# Designing a three-helix minibinder against an MpsC domain-containing protein

The target is the Na+-translocating membrane potential-generating system MpsC domain-containing protein from Planctomycetia.

Target sequence: MPATAVLKSRSSLEIEISRAIIRFEKEYMGRGPLETKTYVIDDLVVIRLKDVLTLAERKLIETQRDRSAYLVKQSRNELLAAARPMLEAVVRDITGVDVQSVHTDLSTRTGERIIVVTLKERLRFGDCDEGRVA

Starting binder: SELRELLELLREIARHIQRRLELQLEAIGEFAEERGPESEEVREVVEDFLEQAARIVEGHANSPVIRRAFRRAR

Structure prediction before any mutation:
Amino acid sequence: MPATAVLKSRSSLEIEISRAIIRFEKEYMGRGPLETKTYVIDDLVVIRLKDVLTLAERKLIETQRDRSAYLVKQSRNELLAAARPMLEAVVRDITGVDVQSVHTDLSTRTGERIIVVTLKERLRFGDCDEGRVA
Amino acid sequence: SELRELLELLREIARHIQRRLELQLEAIGEFAEERGPESEEVREVVEDFLEQAARIVEGHANSPVIRRAFRRAR
Repeated sequence: MPATAVLKSRSSLEIEISRAIIRFEKEYMGRGPLETKTYVIDDLVVIRLKDVLTLAERKLIETQRDRSAYLVKQSRNELLAAARPMLEAVVRDITGVDVQSVHTDLSTRTGERIIVVTLKERLRFGDCDEGRVA
Repeated sequence: SELRELLELLREIARHIQRRLELQLEAIGEFAEERGPESEEVREVVEDFLEQAARIVEGHANSPVIRRAFRRAR
């Protein structure tokens, strides 16, 4: 049901997703990010999460060994895979649109994760109906 | 069946959490070898790992997605 896209502005939806993702990170990923920013572009939901690493993960990466960074990155990928059903549920509940796919990567240098969620349908917003029928 | 779908969901989640913990423990083990197992830094890392592992397992055990799947399987 695309009614959410019709009844909400783009920025309102982006803020709602960001808040839900912060809670998701706290509950399922072990620690909430310092900051989250969401961008909705048609059928894409792009989420930037700042500072997602735990104390242990940060100390392990600070050894400056490529292997430690690799292990931490892979362990975060596994954790996200375990939590993916919840991530998809959060996005579906807010947007009203089923998730098609999830793409993500983590920078161990900065602690930033970027998640790109693709939706099965593009989102439409009320401001798109601002008399542009002509 | 609904029960088979629930068990498959649980198995996938458990597998990923297991892999997460194993990868972190591997990194911690190498860190401890470098620092010495009695290092205060090693103790801090292990304590944080245990706290976060417990929180993660608790979060997933209470997941609305799992509870919803369990309800459907009844």

All the structures described here, and every verdict on binding, were computed by a model; none was measured in a laboratory.

## Helices 1 and 2 across the target

The first candidate carried Q24E + I56P, one mutation in each of the binder's two long helices. It is predicted to destabilize the complex severely, and the starting binder remained the current lead. In that lead, Gln24 on helix 1 hydrogen-bonded to the target's Glu57, while Ile56 on helix 2 packed against Met29, Gly30 and Leu79. With both mutations in place, the model no longer settled on a reliable placement for the binder. Proline tends to disrupt a helix, which may have mattered at position 56, but the pair was never separated.

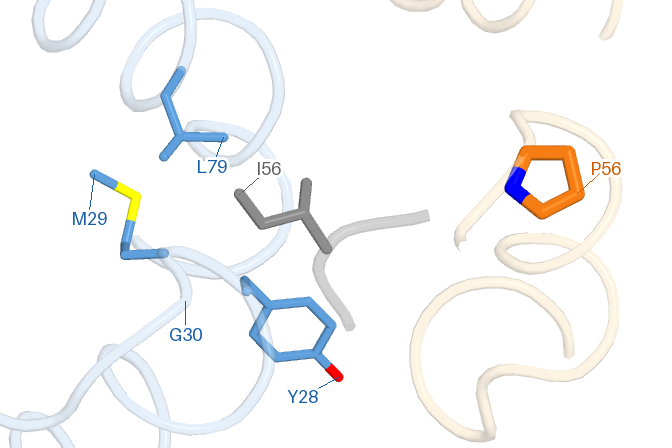
Close-up of I56P laid onto the earlier design's pose, with the old side chain in gray, the new one in orange and target residues Tyr28, Met29, Gly30 and Leu79 in blue. These views use one predicted model apiece and draw its polar contacts as dashes; the description keeps to bonds found in a majority of the models.

The next candidate combined Q52N + G59A, both on helix 2. It is expected to be a stronger binder than the starting design, so both mutations were carried forward. Gln52 had only grazed Gly30 and Thr54; Asn52 hydrogen-bonded to the backbone of Gly30. Gly59 had made slight contact with Glu27 and Tyr28, whereas Ala59 packed against Tyr28. There were costs elsewhere: Gln24 lost its hydrogen bond to Glu57, and Ile56 lost its contact with Met29. The added methyl group at position 59 probably gave Tyr28 more nonpolar surface to rest on, though the benefit cannot be divided between the two mutations.

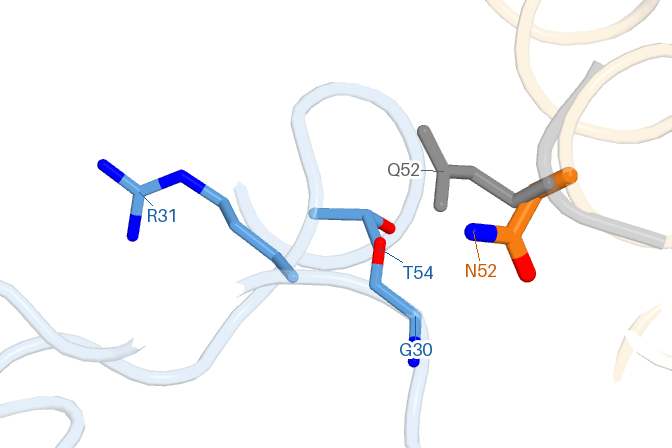
Close-up of Q52N with target residues Gly30, Arg31 and Thr54.

E30L + E34L then replaced two acidic residues on helix 1 with leucine. The candidate is far inferior by the score, and the current lead was unchanged. Glu30 had formed a salt bridge with the target's Arg67 and packed along it; Glu34 had only brushed Thr63. The variant had no dependable pose. Leucine cannot replace a negative charge facing arginine, a likely contributor to the result, although the two positions were not tested apart.

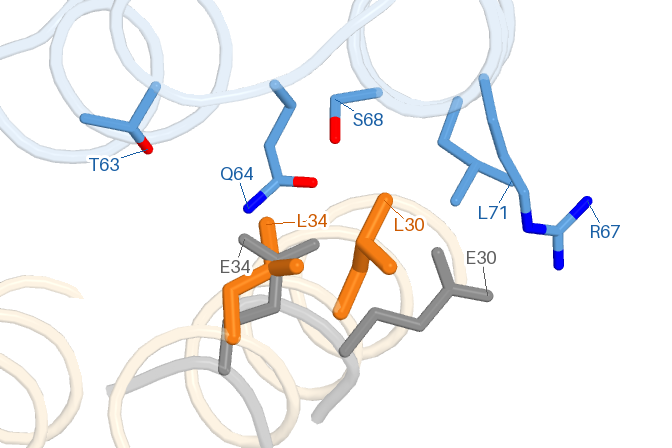
Close-up of E30L and E34L laid onto the earlier design's pose, with target residues Thr63, Gln64, Arg67, Ser68 and Leu71.

I17V + R35Q made two milder changes on helix 1. The predicted binding was essentially level with the current lead, and neither mutation was kept. Ile17 had touched Ala82 only lightly, and Val17 did the same. Arg35 had been near Thr63, a marginal contact that Gln35 did not hold. With so little at stake at either position, a small effect is unsurprising.

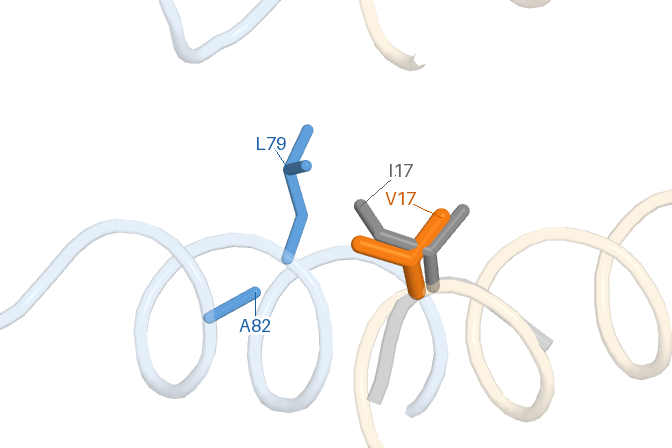
Close-up of I17V with target residues Leu79 and Ala82.

## The start of helix 3 and the middle of helix 1

P64F placed a large aromatic side chain at the start of helix 3. On its own, this mutation is predicted to destabilize the complex strongly, and the lead kept its proline. Pro64 had made a light contact with Tyr28. Phe64 made no lasting contact with the target, and neighboring Val65 lost its packing on Pro85. The bulkier side chain may not have been accommodated here.

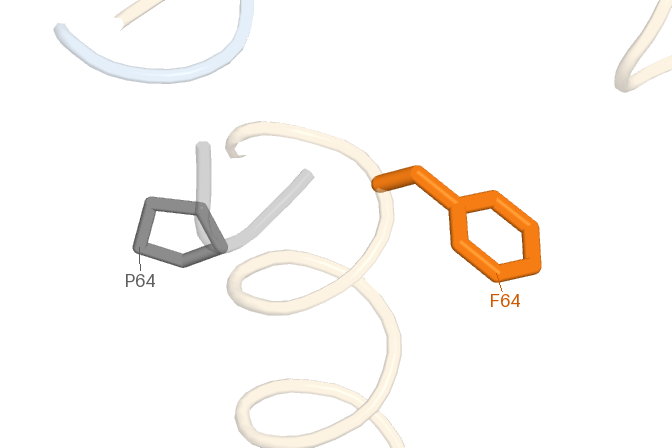
Close-up of P64F, with the old binder laid onto the new pose and no target residue close enough to be drawn.

I28K + F31L altered two neighboring nonpolar positions on helix 1. The result is expected to be a much weaker binder, and the mutations were dropped. In the lead, Ile28 packed on Leu60, and Phe31 covered both Leu60 and Thr63. No trustworthy pose emerged for the variant. Putting lysine's charge against Leu60 is a plausible cause, but the loss of the aromatic ring at position 31 came with it, so the blame cannot be assigned.

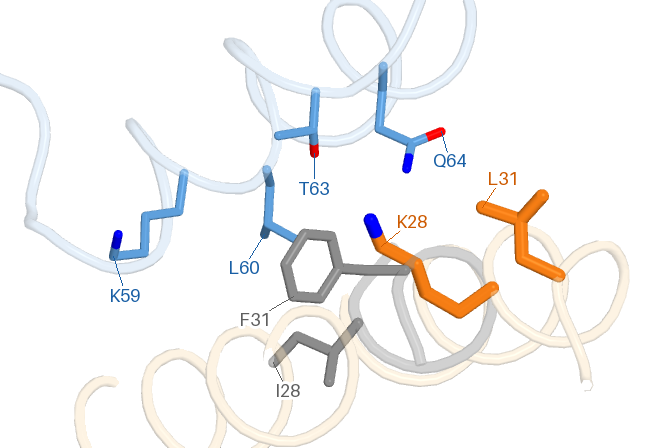
Close-up of I28K and F31L laid onto the earlier design's pose, with target residues Lys59, Leu60, Thr63 and Gln64.

L23F enlarged a nonpolar side chain on the same helix. By the score it was neither clearly superior nor clearly inferior, and the lead retained Leu23. Leucine had packed on Gln74 and Ser75; phenylalanine kept those contacts and added Leu71 and Glu78. Val45 also gained contact with Leu60. Against that, Ala27 lost its packing on Leu60, and Asp48 lost both its contact with Leu55 and its hydrogen bond to the backbone of Ala56. These gains and losses may have offset one another.

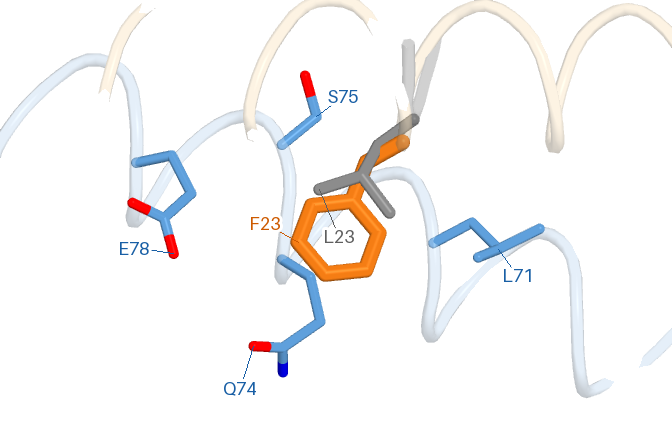
Close-up of L23F with target residues Leu71, Gln74, Ser75 and Glu78.

L23M + P64M tried methionine at two positions already introduced. This candidate is predicted to bind far more weakly than the current lead, which stayed in place. Met23 reached the same four residues as Phe23 had, and Gln24 regained its hydrogen bond to Glu57. At the other site, Met64 held no steady contact, and Val65 lost its packing on both Pro85 and Met86. Since P64F had also fared badly, position 64 is the likelier source of trouble, but L23M was never tested alone.

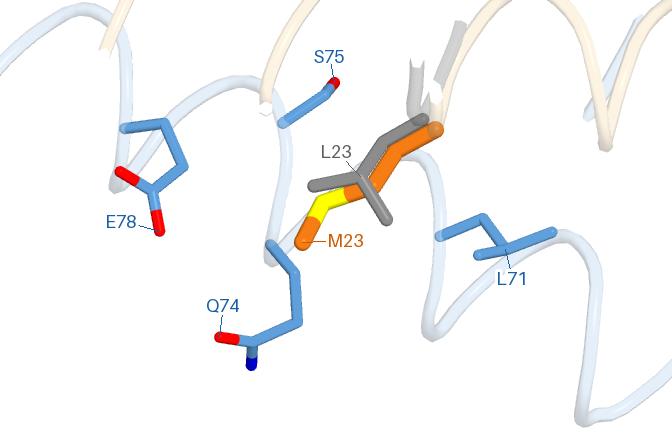
Close-up of L23M with target residues Leu71, Gln74, Ser75 and Glu78.

## Helix 2 beside Leu55, Ala56 and Lys59

A27G + V45Q changed one small nonpolar residue on helix 1 and a larger one on helix 2. The pair is predicted to destabilize the complex greatly, and neither mutation was adopted. Ala27 had packed on Leu60 and Leu71, while Val45 had packed on Ala56 and Lys59. The variant's pose was not reliable enough to read new contacts from it. Both mutations reduced nonpolar character at the interface, a reasonable explanation that still leaves their separate effects unknown.

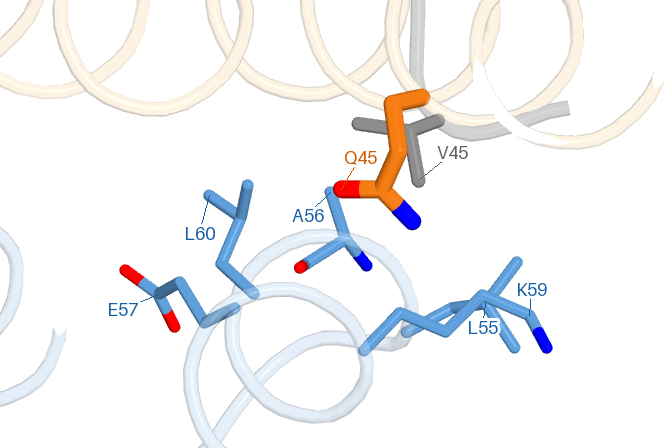
Close-up of V45Q laid onto the earlier design's pose, with target residues Leu55, Ala56, Glu57, Lys59 and Leu60.

D48F exchanged an acidic side chain on helix 2 for an aromatic one. This single mutation is expected to give a much weaker binder, and Asp48 was retained. Asp48 had hydrogen-bonded to the backbone of Ala56 and packed on Leu55 and Ala56. Phenylalanine's side chain cannot form that kind of hydrogen bond, which probably contributed to the loss of a dependable pose.

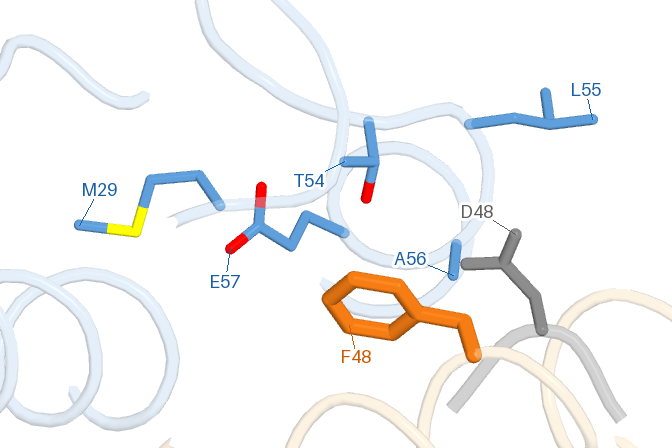
Close-up of D48F with target residues Met29, Thr54, Leu55, Ala56 and Glu57.

## The loop at Ser63

S63V introduced a branched nonpolar residue in the loop between helices 2 and 3. It is inferior by the score, so the lead kept serine. Ser63 had packed on Tyr28 and Met86; Val63 had no steady contact with either. Val45 gained packing on Leu60, but Val65 lost Pro85. Greater nonpolar character at position 63 evidently did not secure more contact.

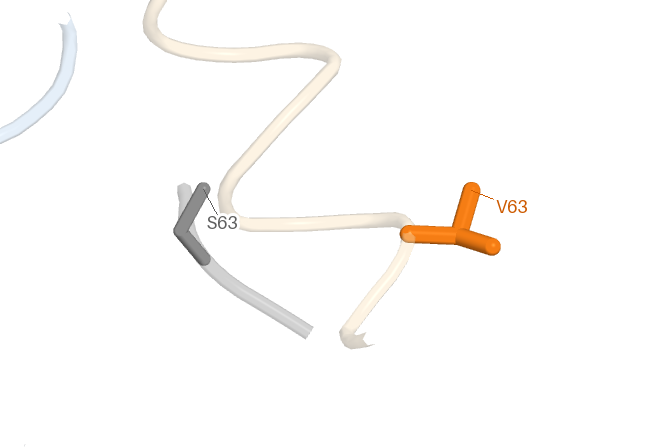
Close-up of S63V, with the old binder laid onto the new pose and no target residue close enough to be drawn.

S63W put a much larger aromatic residue at the same position. It too is predicted to be a weaker binder than the current lead, and it was set aside. Here the local picture looked favorable: Trp63 kept the contacts with Tyr28 and Met86 and added Ala83. The contacts therefore do not explain the result.

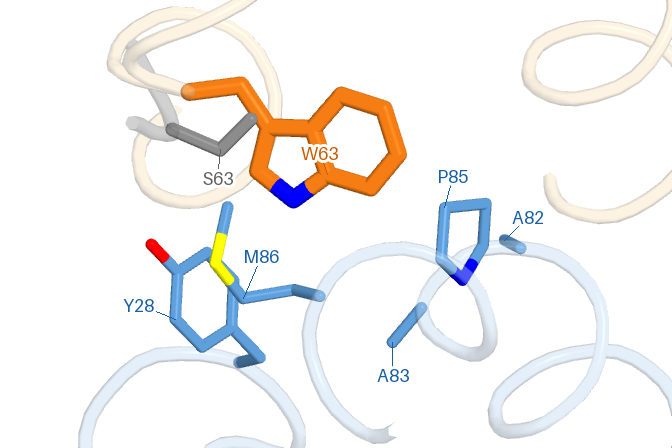
Close-up of S63W with target residues Tyr28, Ala82, Ala83, Pro85 and Met86.

## Helix 1 from Arg67 to Ala82

E26D shortened an acidic side chain on helix 1 without changing its charge. The candidate is expected to bind much more weakly, and Glu26 stayed. Glu26 had formed a salt bridge with Arg67 and packed on Leu71; Asp26 held neither contact. Nearby, His16 lost its hydrogen bond to Glu78 and its packing on Ala81, picking up packing on Glu78 and Leu79 instead. Leu23 lost Gln74, while Arg20 gained a hydrogen bond to the backbone of Met29. Aspartate's shorter reach is the simplest explanation for the broken salt bridge.

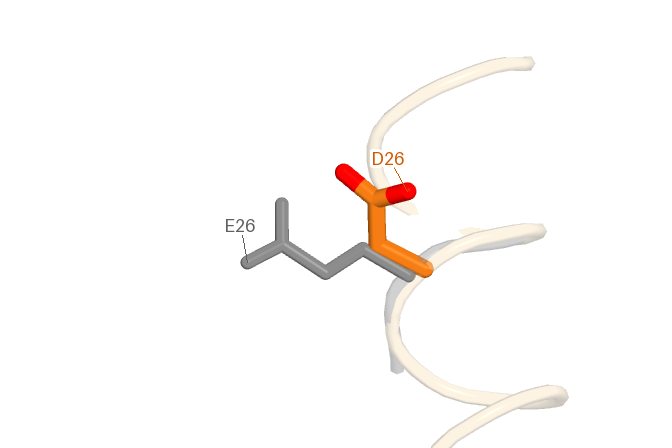
Close-up of E26D, with the old binder laid onto the new pose and no target residue close enough to be drawn.

R20A removed a long, positively charged side chain from helix 1. It is predicted to stabilize the complex relative to the current lead, and it was carried forward alongside Q52N and G59A. Arg20 had formed a salt bridge with Glu57 and packed on Ser75 and Leu79, but it also sat near the like-charged Arg76. Ala20 kept the packing on Ser75 and Leu79, added Glu78, and hydrogen-bonded to Ser75 through its own backbone. Gln24 gained a hydrogen bond to Ser75 as well. Relief from the repulsion near Arg76 may have outweighed the lost salt bridge.

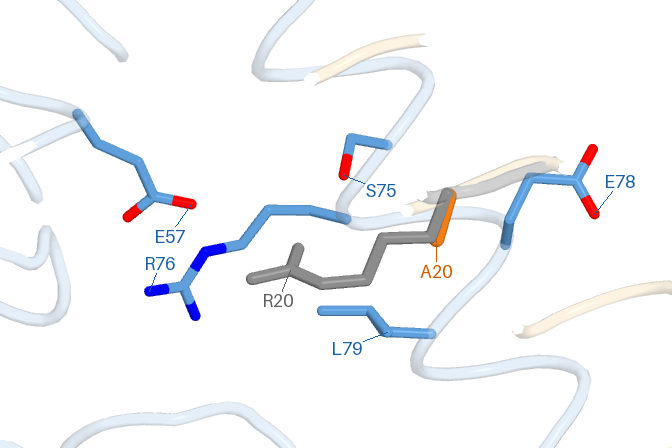
Close-up of R20A with target residues Glu57, Ser75, Arg76, Glu78 and Leu79.

I17L returned to the position where valine had been tried. Its predicted strength was about equal to that of the new lead, which kept isoleucine. Leu17 packed on Ala82 more firmly than Ile17 had. Gln24 gained a hydrogen bond to Glu57, and Ile56 gained contact with Tyr28. Those additions brought no clear predicted benefit, and the contacts do not show why.

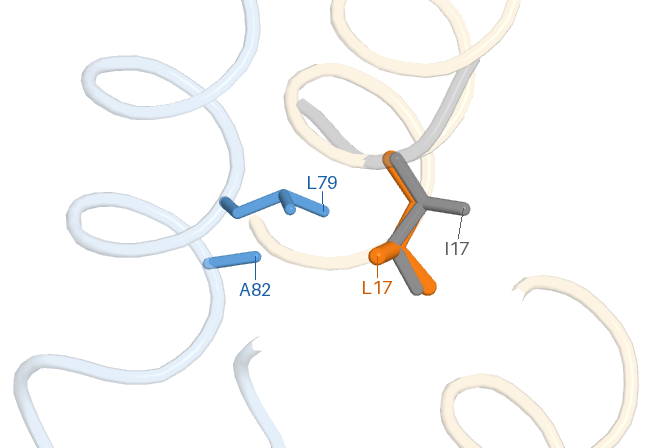
Close-up of I17L with target residues Leu79 and Ala82.

H16E + I66L paired an acidic replacement on helix 1 with a subtle change on helix 3. The candidate is inferior by the score, and the lead stood. His16 had hydrogen-bonded to Glu78 and packed on Ala81 and Ala82. Glu16 kept the packing and hydrogen-bonded to the backbone of Ala82, but lost the link to Glu78. Neither Ile66 nor Leu66 made steady contact. Elsewhere, Gln24 gained a hydrogen bond to Glu57, and Glu34 a salt bridge with Arg65. Placing one glutamate near another is a possible reason for the decline, though the mutations were not separated.

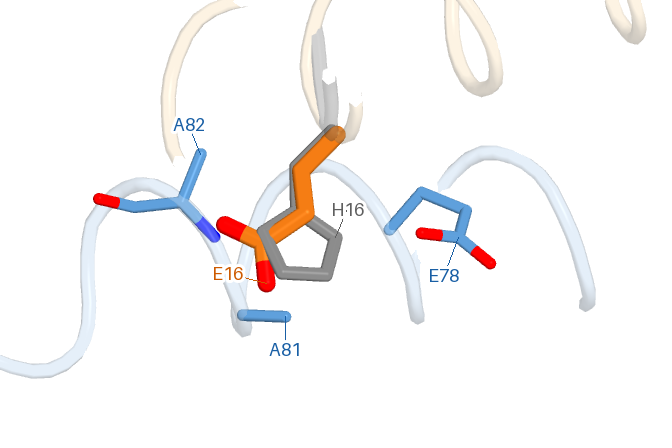
Close-up of H16E with target residues Glu78, Ala81 and Ala82.

A14P + I66L kept the helix 3 change but paired it with a proline in helix 1. This candidate is also expected to be a weaker binder, and neither mutation was retained. Position 14 had no steady target contact before or after. Leu66 now packed on Tyr28, Ala83, Pro85 and Met86, while Ile17 gained Ala82 and Gln24 regained Glu57. In exchange, Glu41 lost its salt bridge with Lys59, and Ala59 lost Glu27. Proline's tendency to disturb a helix may have outweighed the new packing, but this remains an inference from a paired change.

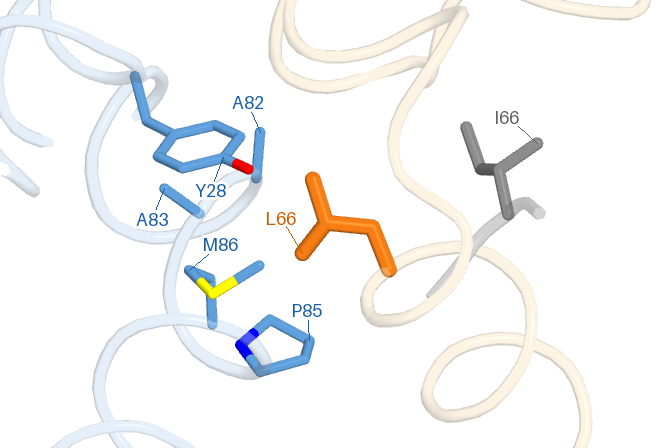
Close-up of I66L, with the old binder laid onto the new pose and target residues Tyr28, Ala82, Ala83, Pro85 and Met86.

## What this target wants from a binder

The best design overall was the starting binder with R20A + Q52N + G59A, predicted to be far stronger than the original.

Best binder: SELRELLELLREIARHIQRALELQLEAIGEFAEERGPESEEVREVVEDFLENAARIVEAHANSPVIRRAFRRAR

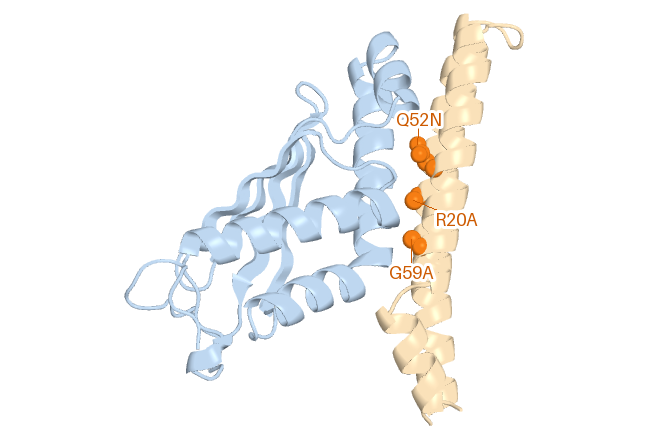
The whole final complex, with the target in pale blue, the binder in pale orange and the side chains that differ from the start shown as orange spheres.

The predictions favor a binder that matches charge on one part of helix 1 and offers modest nonpolar side chains around it. Glutamate at position 26 has the clearest support, because even aspartate lost the contact with Arg67. Glu30 also pairs with Arg67 and is worth keeping, although its replacement was tested only together with Glu34. At position 20, small alanine is favored over arginine beside Ser75, Arg76 and Leu79. His16 suits the area around Glu78 and Ala81, with the caution that its replacement was paired with I66L.

Leu60 calls for nonpolar neighbors: Ala27, Ile28, Phe31 and Val45 all pack there in the best design. The losses at these positions came in pairs, so their individual importance is unsettled. Position 23 accepts leucine or phenylalanine about equally, and position 17 appears tolerant of similar nonpolar residues.

On helix 2, Asp48 should stay for its polar contact with the backbone of Ala56. Asn52 and Ala59 are favored as a pair near Gly30 and Tyr28. In the turn that follows, Ser63 outperformed both valine and tryptophan in the predictions, and Pro64 is best left alone: phenylalanine was strongly unfavorable, and methionine was part of another poor candidate.

The changes to avoid are larger side chains at 63 and 64, loss of the acid at 26, and an aromatic residue at 48. Prolines within the helices also deserve caution, though both were tested only alongside other mutations. Extra contacts alone are a poor guide, as S63W showed: a busier interface can still be predicted to bind less well.